The target is a transcriptional regulator of the XRE family from Eubacteriales, possibly a single domain of the full protein. Its site is a mostly helical surface, edged by loops, where hydrophobic side chains lie among charged and polar ones.

Target sequence: MIELGEKLKALRTENHLRQDQVARLVNVEKSSISMYETGMRQPSYTTLVRLADVFNVTTDYLLGRKNSSPLDLSGLTAAEAEMINQLVASMTDKNRKLEELKR

The binder is a nanobody, with this starting sequence: QVQLVESGGGLVQAGGSLRLSCAASGSIFSKYIKGWYRQAPGKQRELVAAILRLGHTSYADSVKGRFTISRDNAKNTVYLQMNSLKPGDTAVYYCNLFRIVLMKLDDYWGQGTQVTVSS

Co-folded model of the target and the binder:
């Protein structure tokens, strides 16, 4: 799918990784990475999981399933993660209320 | 702040074996992708082996079948078992931890350990 390929290219280039570096990390040919990025070929299920691992994102994000974030919270303490959850909840609630006021 | 200390290098005859270790300080070792790189004089640093967070391993073609990367998350240590060593494996070997956090590459490198393979 083309949207998957565009996300893969963006993730790779934003982090200054070459196609051959990514290919080696997930154990495919460099040409396979190029084909994934252009949408000419789809990664296998196992390769998709490895790509998600390399870029530290969920497979849901790569596949465009629901409104997932590529944000990596794994380096946070439990208290820090809870603060982020509360901030997200507060901003989400504020945005919902703003939409209601438009009506 | 992660510090990496490599050990296990040295001089070995061709056909011999060495086991490199890289001990990391810090509590988030399991969150990084672990890699071993090497650099011979006059050459660019190359990836030798990597182990992803979910356990998938990959190797450079030149070492496939001879080298094995492994990790022990409880000991914050990554290993490289090097068997059937060849003179062409002579290089400084570097341990690397990396991950992408908030769309930013976060990585650490050891100081390197010399491996010399004599014929």
């Amino acid at each position: 799918m083309i949207e998957l390929g565009e996300k893969l290219k963006a993730l790779r280039t934003e982090n200054h990784l070459r196609q051959d570096q990514v290919a080696r990390l997930v154990n495919v040919e460099k040409s396979s990475i190029s084909m994934y990025e252009t949408g000419m070929r789809q990664p296998s299920y196992t390769t998709l999981v490895r790509l998600a691992d390399v870029f530290n994102v969920t497979t849901d994000y790569l596949l465009g399933r629901k409104n997932s974030s590529p944000l990596d919270l794994s380096g946070l303490t439990a208290a820090e993660a809870e603060m982020i959850n509360q901030l997200v909840a507060s901003m989400t609630d504020k945005n919902r209320k703003l939409e209601e006021l438009k009506r | 702040q992660v510090q990496l200390v490599e050990s296990g290098g040295g001089l070995v005859q061709a056909g011999g074996s060495l086991r490199l270790s890289c001990a990391a300080s810090g509590s988030i070792f399991s969150k990084y992708i672990k890699g071993w790189y090497r650099q011979a004089p006059g050459k660019q640093r190359e990836l030798v082996a990597a182990i992803l967070r979910l356990g998938h391993t990959s190797y450079a073609d030149s070492v496939k079948g001879r080298f094995t990367i492994s990790r022990d998350n409880a000991k914050n240590t990554v290993y490289l078992q090097m068997n059937s060593l060849k003179p062409g494996d002579t290089a400084v070997y570097y341990c690397n931890l990396f991950r992408i956090v908030l769309m930013k590459l976060d990585d650490y490198w050891g100081q390197g350990t010399q491996v010399t393979v004599s014929s």

Numbering is sequential along each chain, not by an antibody scheme, and substitutions always refer to the binder. All structures are models, and every effect on binding is a computed estimate that no experiment has tested.

At the start, the binder's CDR2 lies against target R50, D53 and V54, CDR1 also touches V54, and framework L47 rests on target R24. CDR3 reaches target L11, N15, L25, F55 and N56.

The first variant, A50V/L52R/R53I, alters CDR2. A50 grazes target L25, L52 packs against target R50, D53 and V54, and R53 holds target D53 through hydrogen bonds and a salt bridge. The combination is computed to be strongly unfavorable and yields no reliable pose. Isoleucine cannot form the salt bridge, and arginine at 52 brings positive charge near target R50; either could be responsible.

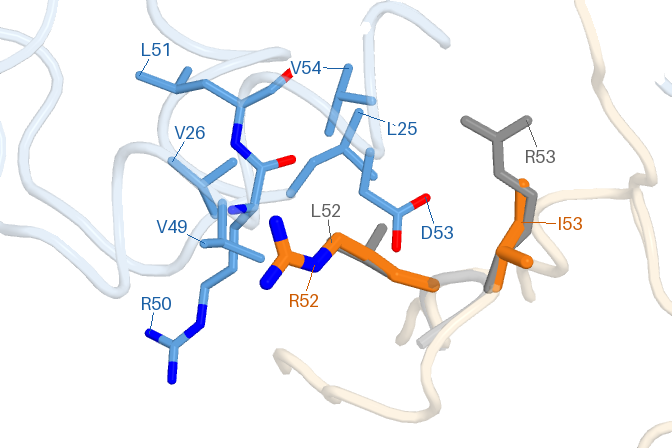
L52R and R53I laid onto the starting pose near target R50, D53 and V54, with old side chains gray, new ones orange and target residues blue. Here and below, any dashes link polar atoms that lie close in one sampled model; some don't hold up in repeat predictions, and the text doesn't count them.

L54G/M103G removes two side chains. L54 in CDR2 hydrogen-bonds to target D53 through its backbone, while M103 in CDR3 packs on target L11. The calculation favors this variant, which becomes the running best. G54 keeps the backbone bond, G103 only brushes target N15, and binder R99 gains a salt bridge to target D72. The glycines may let the loops settle differently, though their contributions cannot be separated.

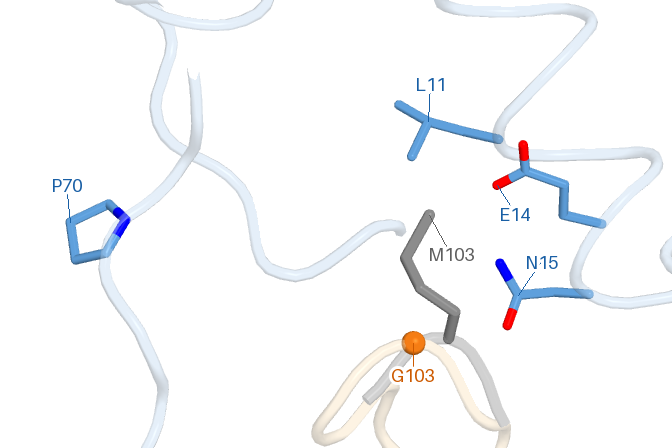
M103G with target L11, E14, N15 and P70.

In CDR3, R99P/I100L replaces R99, which pairs with target D72 and hydrogen-bonds to S74, and I100, which packs on target N15 and F55 and bonds through its backbone to N56. It is strongly disfavored by the calculation, and the complex cannot be modeled with confidence. Proline restricts the backbone and leucine branches differently from isoleucine, so either might disturb the fit at position 100.

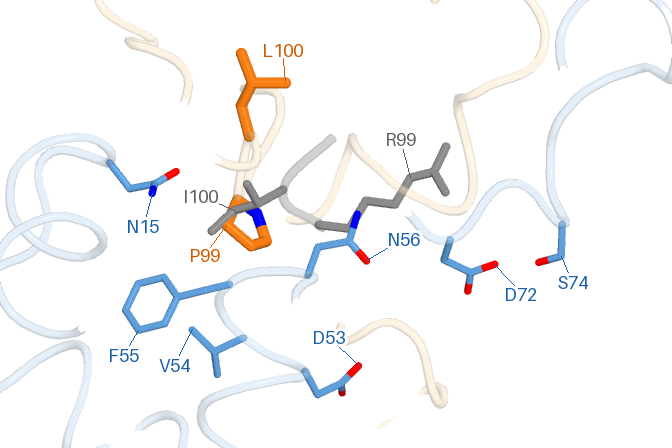
R99P and I100L near target N15, F55, N56 and D72.

L52F/G54K enlarges both the leucine that lies on target R50, D53 and V54 and the glycine whose backbone bonds to D53. The result is computed to be highly unfavorable, with no dependable binding geometry. Crowding where CDR2 meets the helix is a plausible cause.

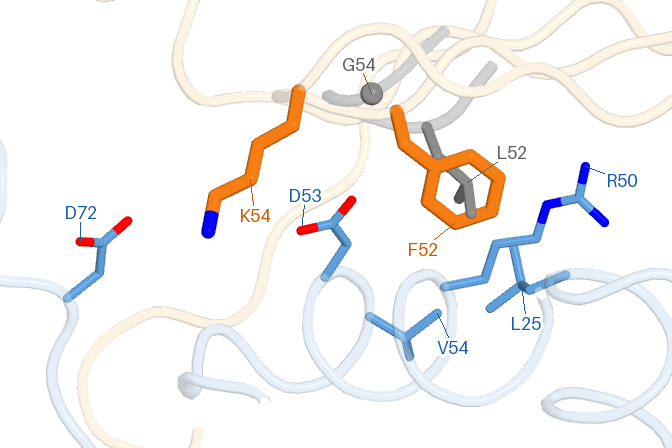
L52F and G54K beside target R50, D53 and V54.

L52I/R53K makes conservative changes to the same leucine and to the arginine paired with target D53. The calculation strongly disfavors it and finds no convincing pose. Since hydrophobicity and charge are both preserved, the result suggests that shape matters here, whether leucine's branching or arginine's flat, hydrogen-bonding guanidinium group.

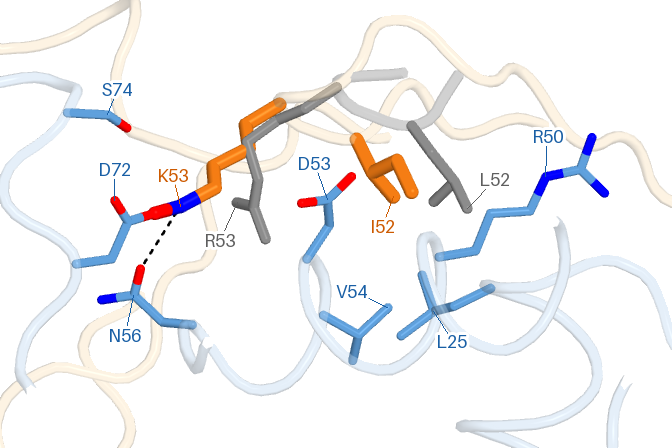
L52I and R53K near target R50, D53, V54 and N56.

R53T/H56D again replaces the partner of target D53, along with CDR2's H56, which packs on target R50. This pair is computed to be unfavorable. T53 still hydrogen-bonds to target D53, and D56 forms a salt bridge with target R50. The new ion pair apparently does not make up for what is lost, including R53's own salt bridge and its packing on target N56.

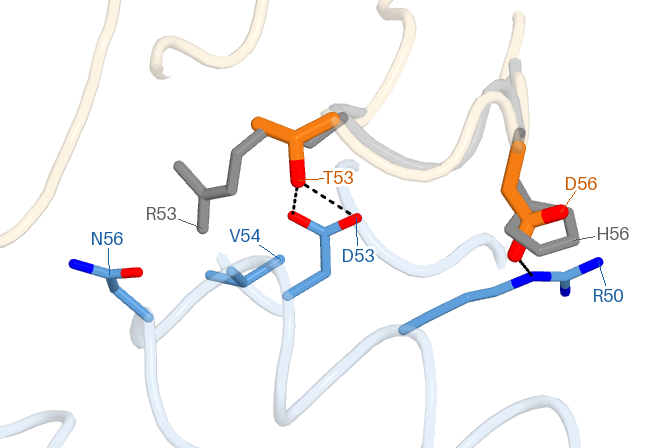
R53T and H56D with target R50, D53, V54 and N56.

G54S/F98Y adds a small polar group at each of two positions: G54, bonded through its backbone to target D53, and F98 in CDR3, which packs on target L25. It is heavily disfavored by the calculation, leaving the binder's placement uncertain. A hydroxyl may be costly to bury against leucine, but the serine could also be at fault.

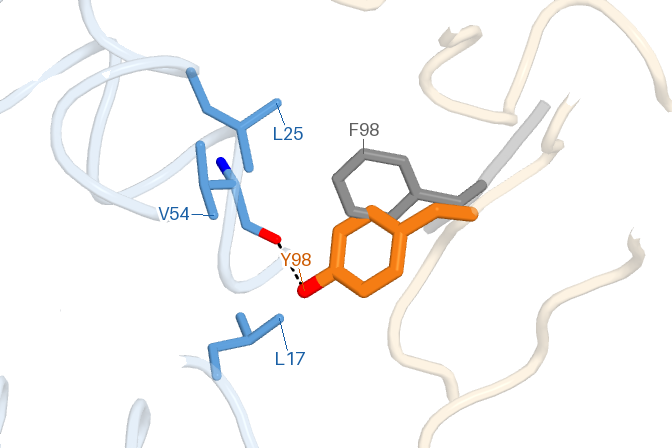
F98Y near target L17, L25 and V54.

I28L/R99I changes two residues that meet target S74: I28 in CDR1 packs on it, and R99 hydrogen-bonds to it while pairing with target D72. The variant is computed to be about neutral and is not carried forward. L28 has no persistent contact and I99 just grazes target N56, while binder K31 gains a hydrogen bond to target S74 and binder L105 packs on target L17. The D72 salt bridge therefore seems dispensable, or at least replaceable.

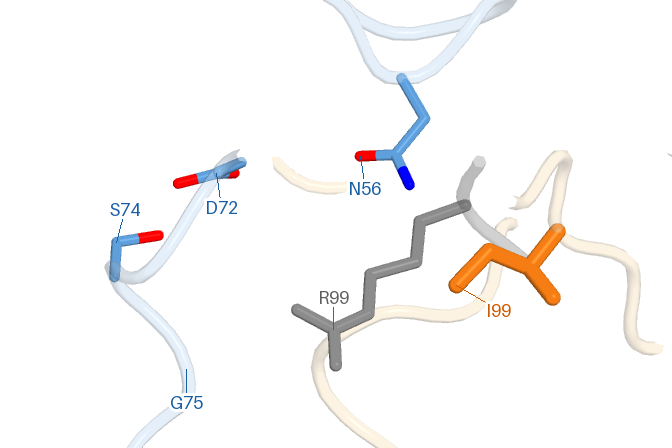
R99I with target N56, D72, S74 and G75.

K31Q/R53H/R99G replaces three basic residues: K31 in CDR1, resting on target S74, and the arginines paired with target D53 and D72. The calculation finds it strongly unfavorable and settles on no clear pose. As R99 has already been replaced without a net penalty, suspicion falls more on the short, largely uncharged histidine at 53, although glycine at 99 could also loosen CDR3.

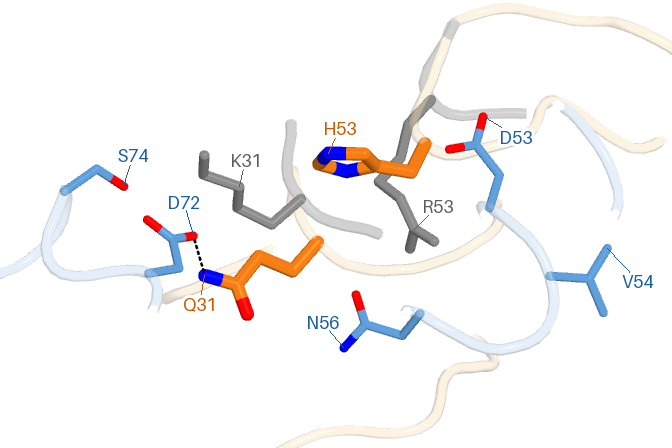
K31Q and R53H near target D53, N56, D72 and S74.

K31G/H56N shrinks the lysine on target S74 and the histidine on target R50. It is disfavored by the calculation. G31 makes no lasting contact, N56 of the binder still packs on target R50, and binder R99 loses its salt bridge. Both small replacements at 56 have now accompanied setbacks, which hints that a ring is useful there.

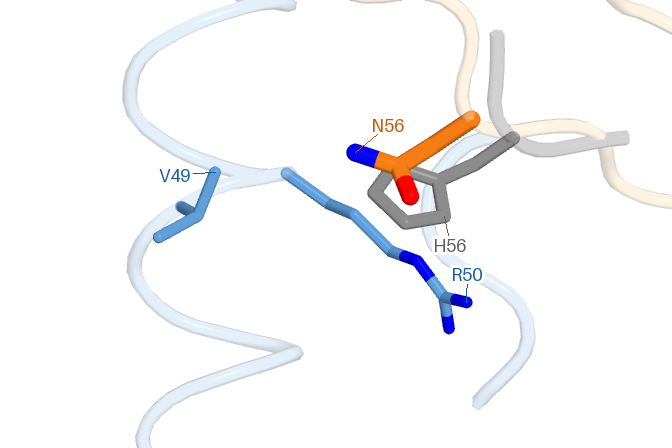
H56N beside target V49 and R50.

I28P/S58D/R99K alters I28 on target S74, R99 at target D72 and S74, and S58 in CDR2, which hydrogen-bonds to the backbone of target R24. The set is computed to be very unfavorable, and no trustworthy pose emerges. If serine donates its hydrogen bond to a backbone carbonyl, a charged aspartate cannot take its place. Proline may additionally distort CDR1.

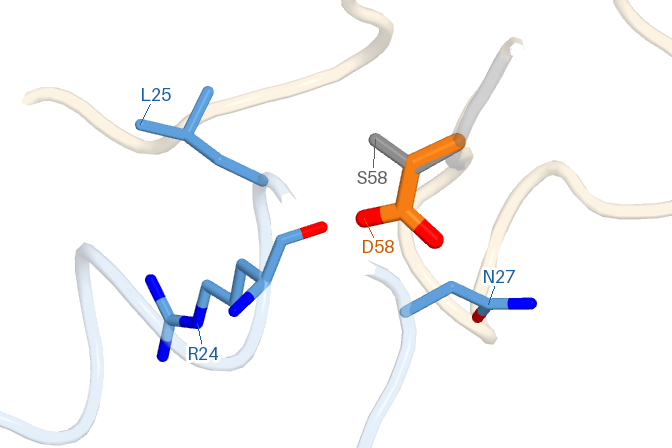
S58D laid onto the earlier design's pose, near target R24, L25 and N27.

S58G/I100R removes that same serine side chain and replaces the isoleucine on target N15 and F55. The calculation strongly disfavors the pair and cannot place the binder reliably. Glycine has no hydroxyl to offer the target backbone, and a long, charged arginine probably suits the surface of F55 poorly.

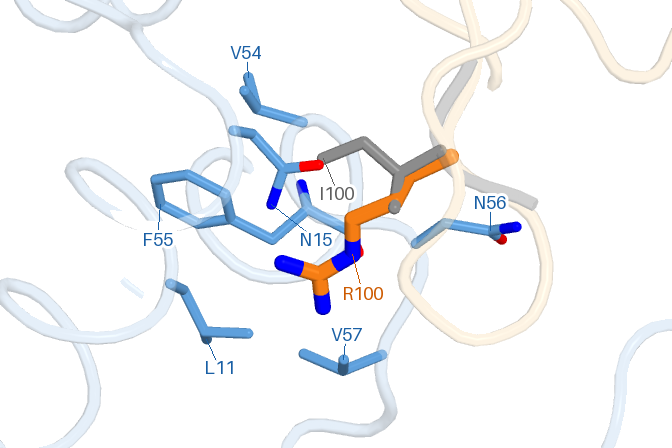
I100R laid onto the earlier design's pose, near target N15, F55 and N56.

I28E/I33R introduces charges into CDR1, where I28 touches target S74 and I33 packs on target V54. It too is computed to be strongly unfavorable, with no well-defined complex. Arginine at 33 is the likelier problem, since valine offers nothing to compensate a buried charge.

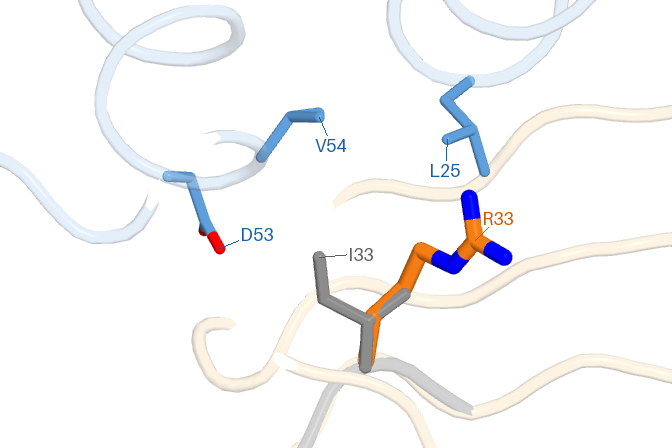
I33R laid onto the earlier design's pose, near target L25, D53 and V54.

R53K/G54Y changes the adjacent CDR2 residues that both hydrogen-bond to target D53. The variant is sharply disfavored by the calculation. K53 hydrogen-bonds to target N56 instead, Y54 packs on target D53 without the former backbone bond, and binder L52 loses contact with that aspartate. Losing the polar network around D53 probably explains the penalty, and keeping a positive charge at 53 does not prevent it.

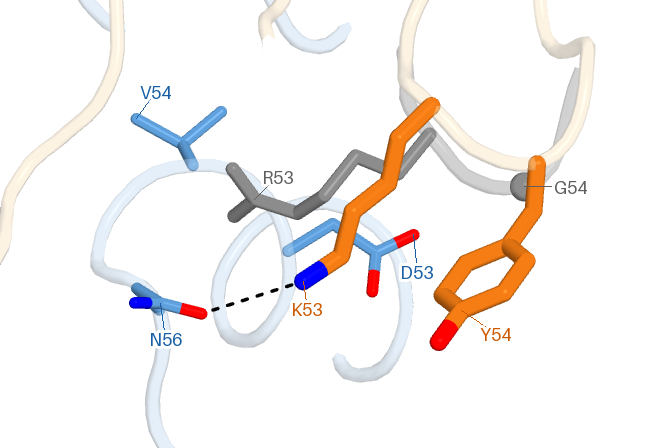
R53K and G54Y with target D53, V54 and N56.

K31Q/L105R replaces the lysine on target S74 and a CDR3 leucine that only skims target N15. This variant is computed to be favorable and becomes the running best. R105 hydrogen-bonds to the backbone of target H16, Q31 has no stable contact, and binder R99 gives up its salt bridge to target D72. Arginine's reach to an exposed loop backbone may account for the gain. Glutamine at 31 is evidently tolerated, so it is unlikely to explain the earlier K31Q/R53H/R99G result.

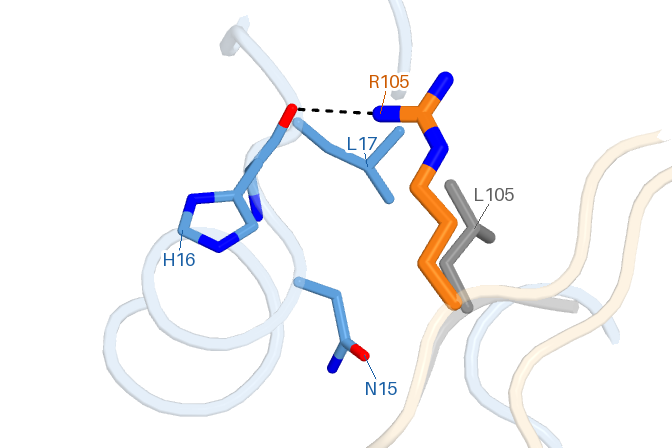
L105R beside target N15, H16 and L17.

H56Y/L102Q/K104R changes H56, here packing on and hydrogen-bonding to target R50, and two CDR3 residues: L102, with no regular contact, and K104, which grazes target N15. The calculation favors it, and all three substitutions join the running best. Y56 spreads across target V26, N27 and R50, whereas the contacts at 102 and 104 are unchanged. The broader aromatic contact is the most visible explanation, though tyrosine is not tested alone.

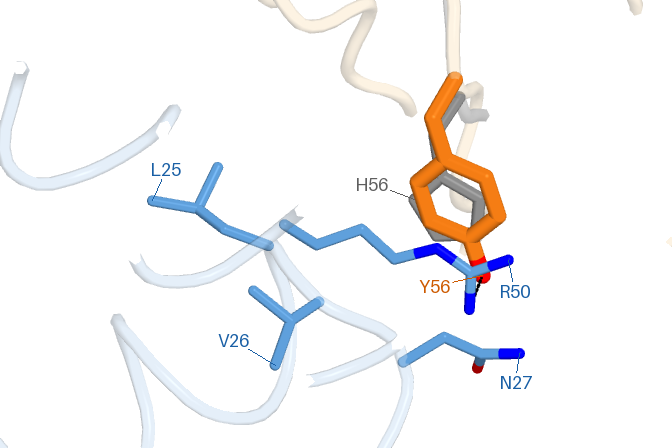
H56Y with target L25, V26, N27 and R50.

I33H/Y56W replaces the isoleucine on target V54 and the newly installed tyrosine on target V26, N27 and R50. It is computed to be strongly unfavorable. H33 packs on target D53 and V54 and hydrogen-bonds to their backbones, but W56 retains only target R50, and binder R53 loses hydrogen bonds and packing with target D53. The new rings seem to disturb a better arrangement than the one they create.

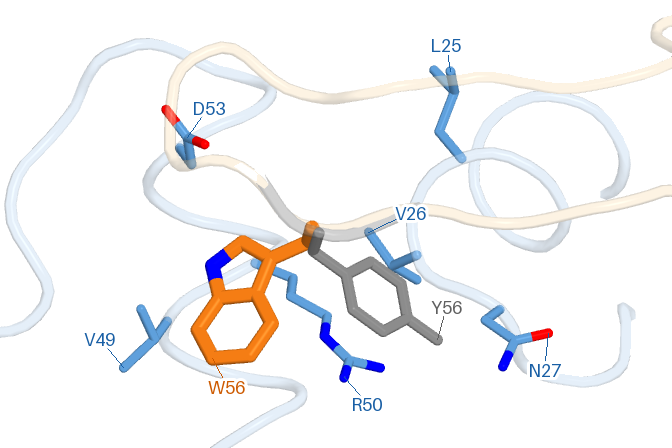
Y56W near target V26, N27, R50 and D53.

I100M/Q102N changes the isoleucine that meets target N15, F55 and N56, and a glutamine with no sustained contact. It is disfavored by the calculation. M100 keeps the same packing partners and backbone bond, and N102 remains free, so the contacts do not explain the decline. Methionine's greater flexibility is one possibility.

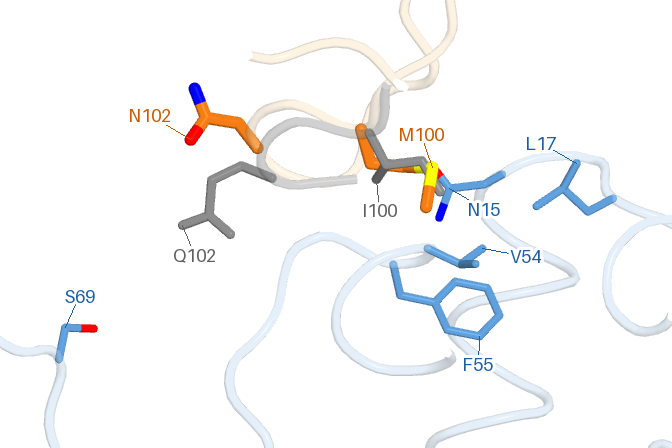
I100M and Q102N with target N15, L17, V54 and F55.

The best design overall is the one reached with H56Y/L102Q/K104R, which also carries L54G/M103G and K31Q/L105R. The calculation strongly favors it over the start, although its predicted interface is only moderately confident.

Final sequence: QVQLVESGGGLVQAGGSLRLSCAASGSIFSQYIKGWYRQAPGKQRELVAAILRGGYTSYADSVKGRFTISRDNAKNTVYLQMNSLKPGDTAVYYCNLFRIVQGRRDDYWGQGTQVTVSS

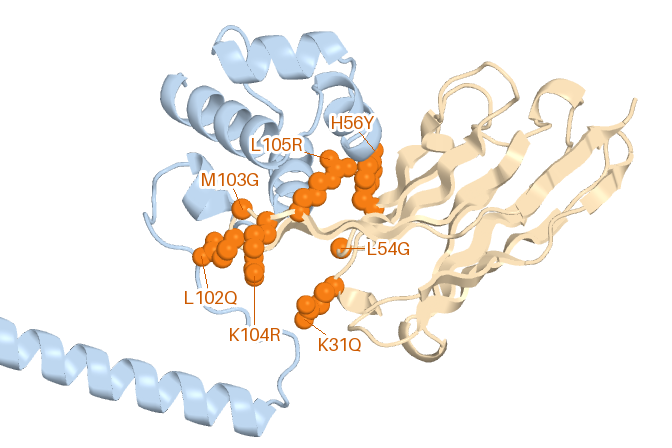
The final complex, with the target pale blue, the binder pale orange and side chains that differ from the start as orange spheres.

The predictions favor a binder built around target D53 and V54. Arginine at binder position 53 supplies the salt bridge and hydrogen bonds to D53, glycine at 54 adds a backbone bond, and the aliphatic L52 and I33 cover V54. On one flank, they favor tyrosine at 56 across target V26, N27 and R50, with serine at 58 bonding to the backbone of target R24 and L25, and binder L47 resting on R24. On the other, they favor isoleucine at 100 against target N15 and F55, phenylalanine at 98, which now lies on target L17, and arginine at 105 reaching the backbone of target H16. Contacts with target L11, D72 and S74 appear optional.

Because substitutions come in groups, the cautions for individual positions are inferences. The predictions argue against replacing binder R53, even with lysine, against reshaping L52 or I100, and against putting polar or charged side chains at 33 or removing the hydroxyl at 58. They also discourage large residues at 54 and either small polar residues or tryptophan at 56. A new salt bridge or hydrogen bond is not expected to improve binding when it comes at the expense of the network around target D53.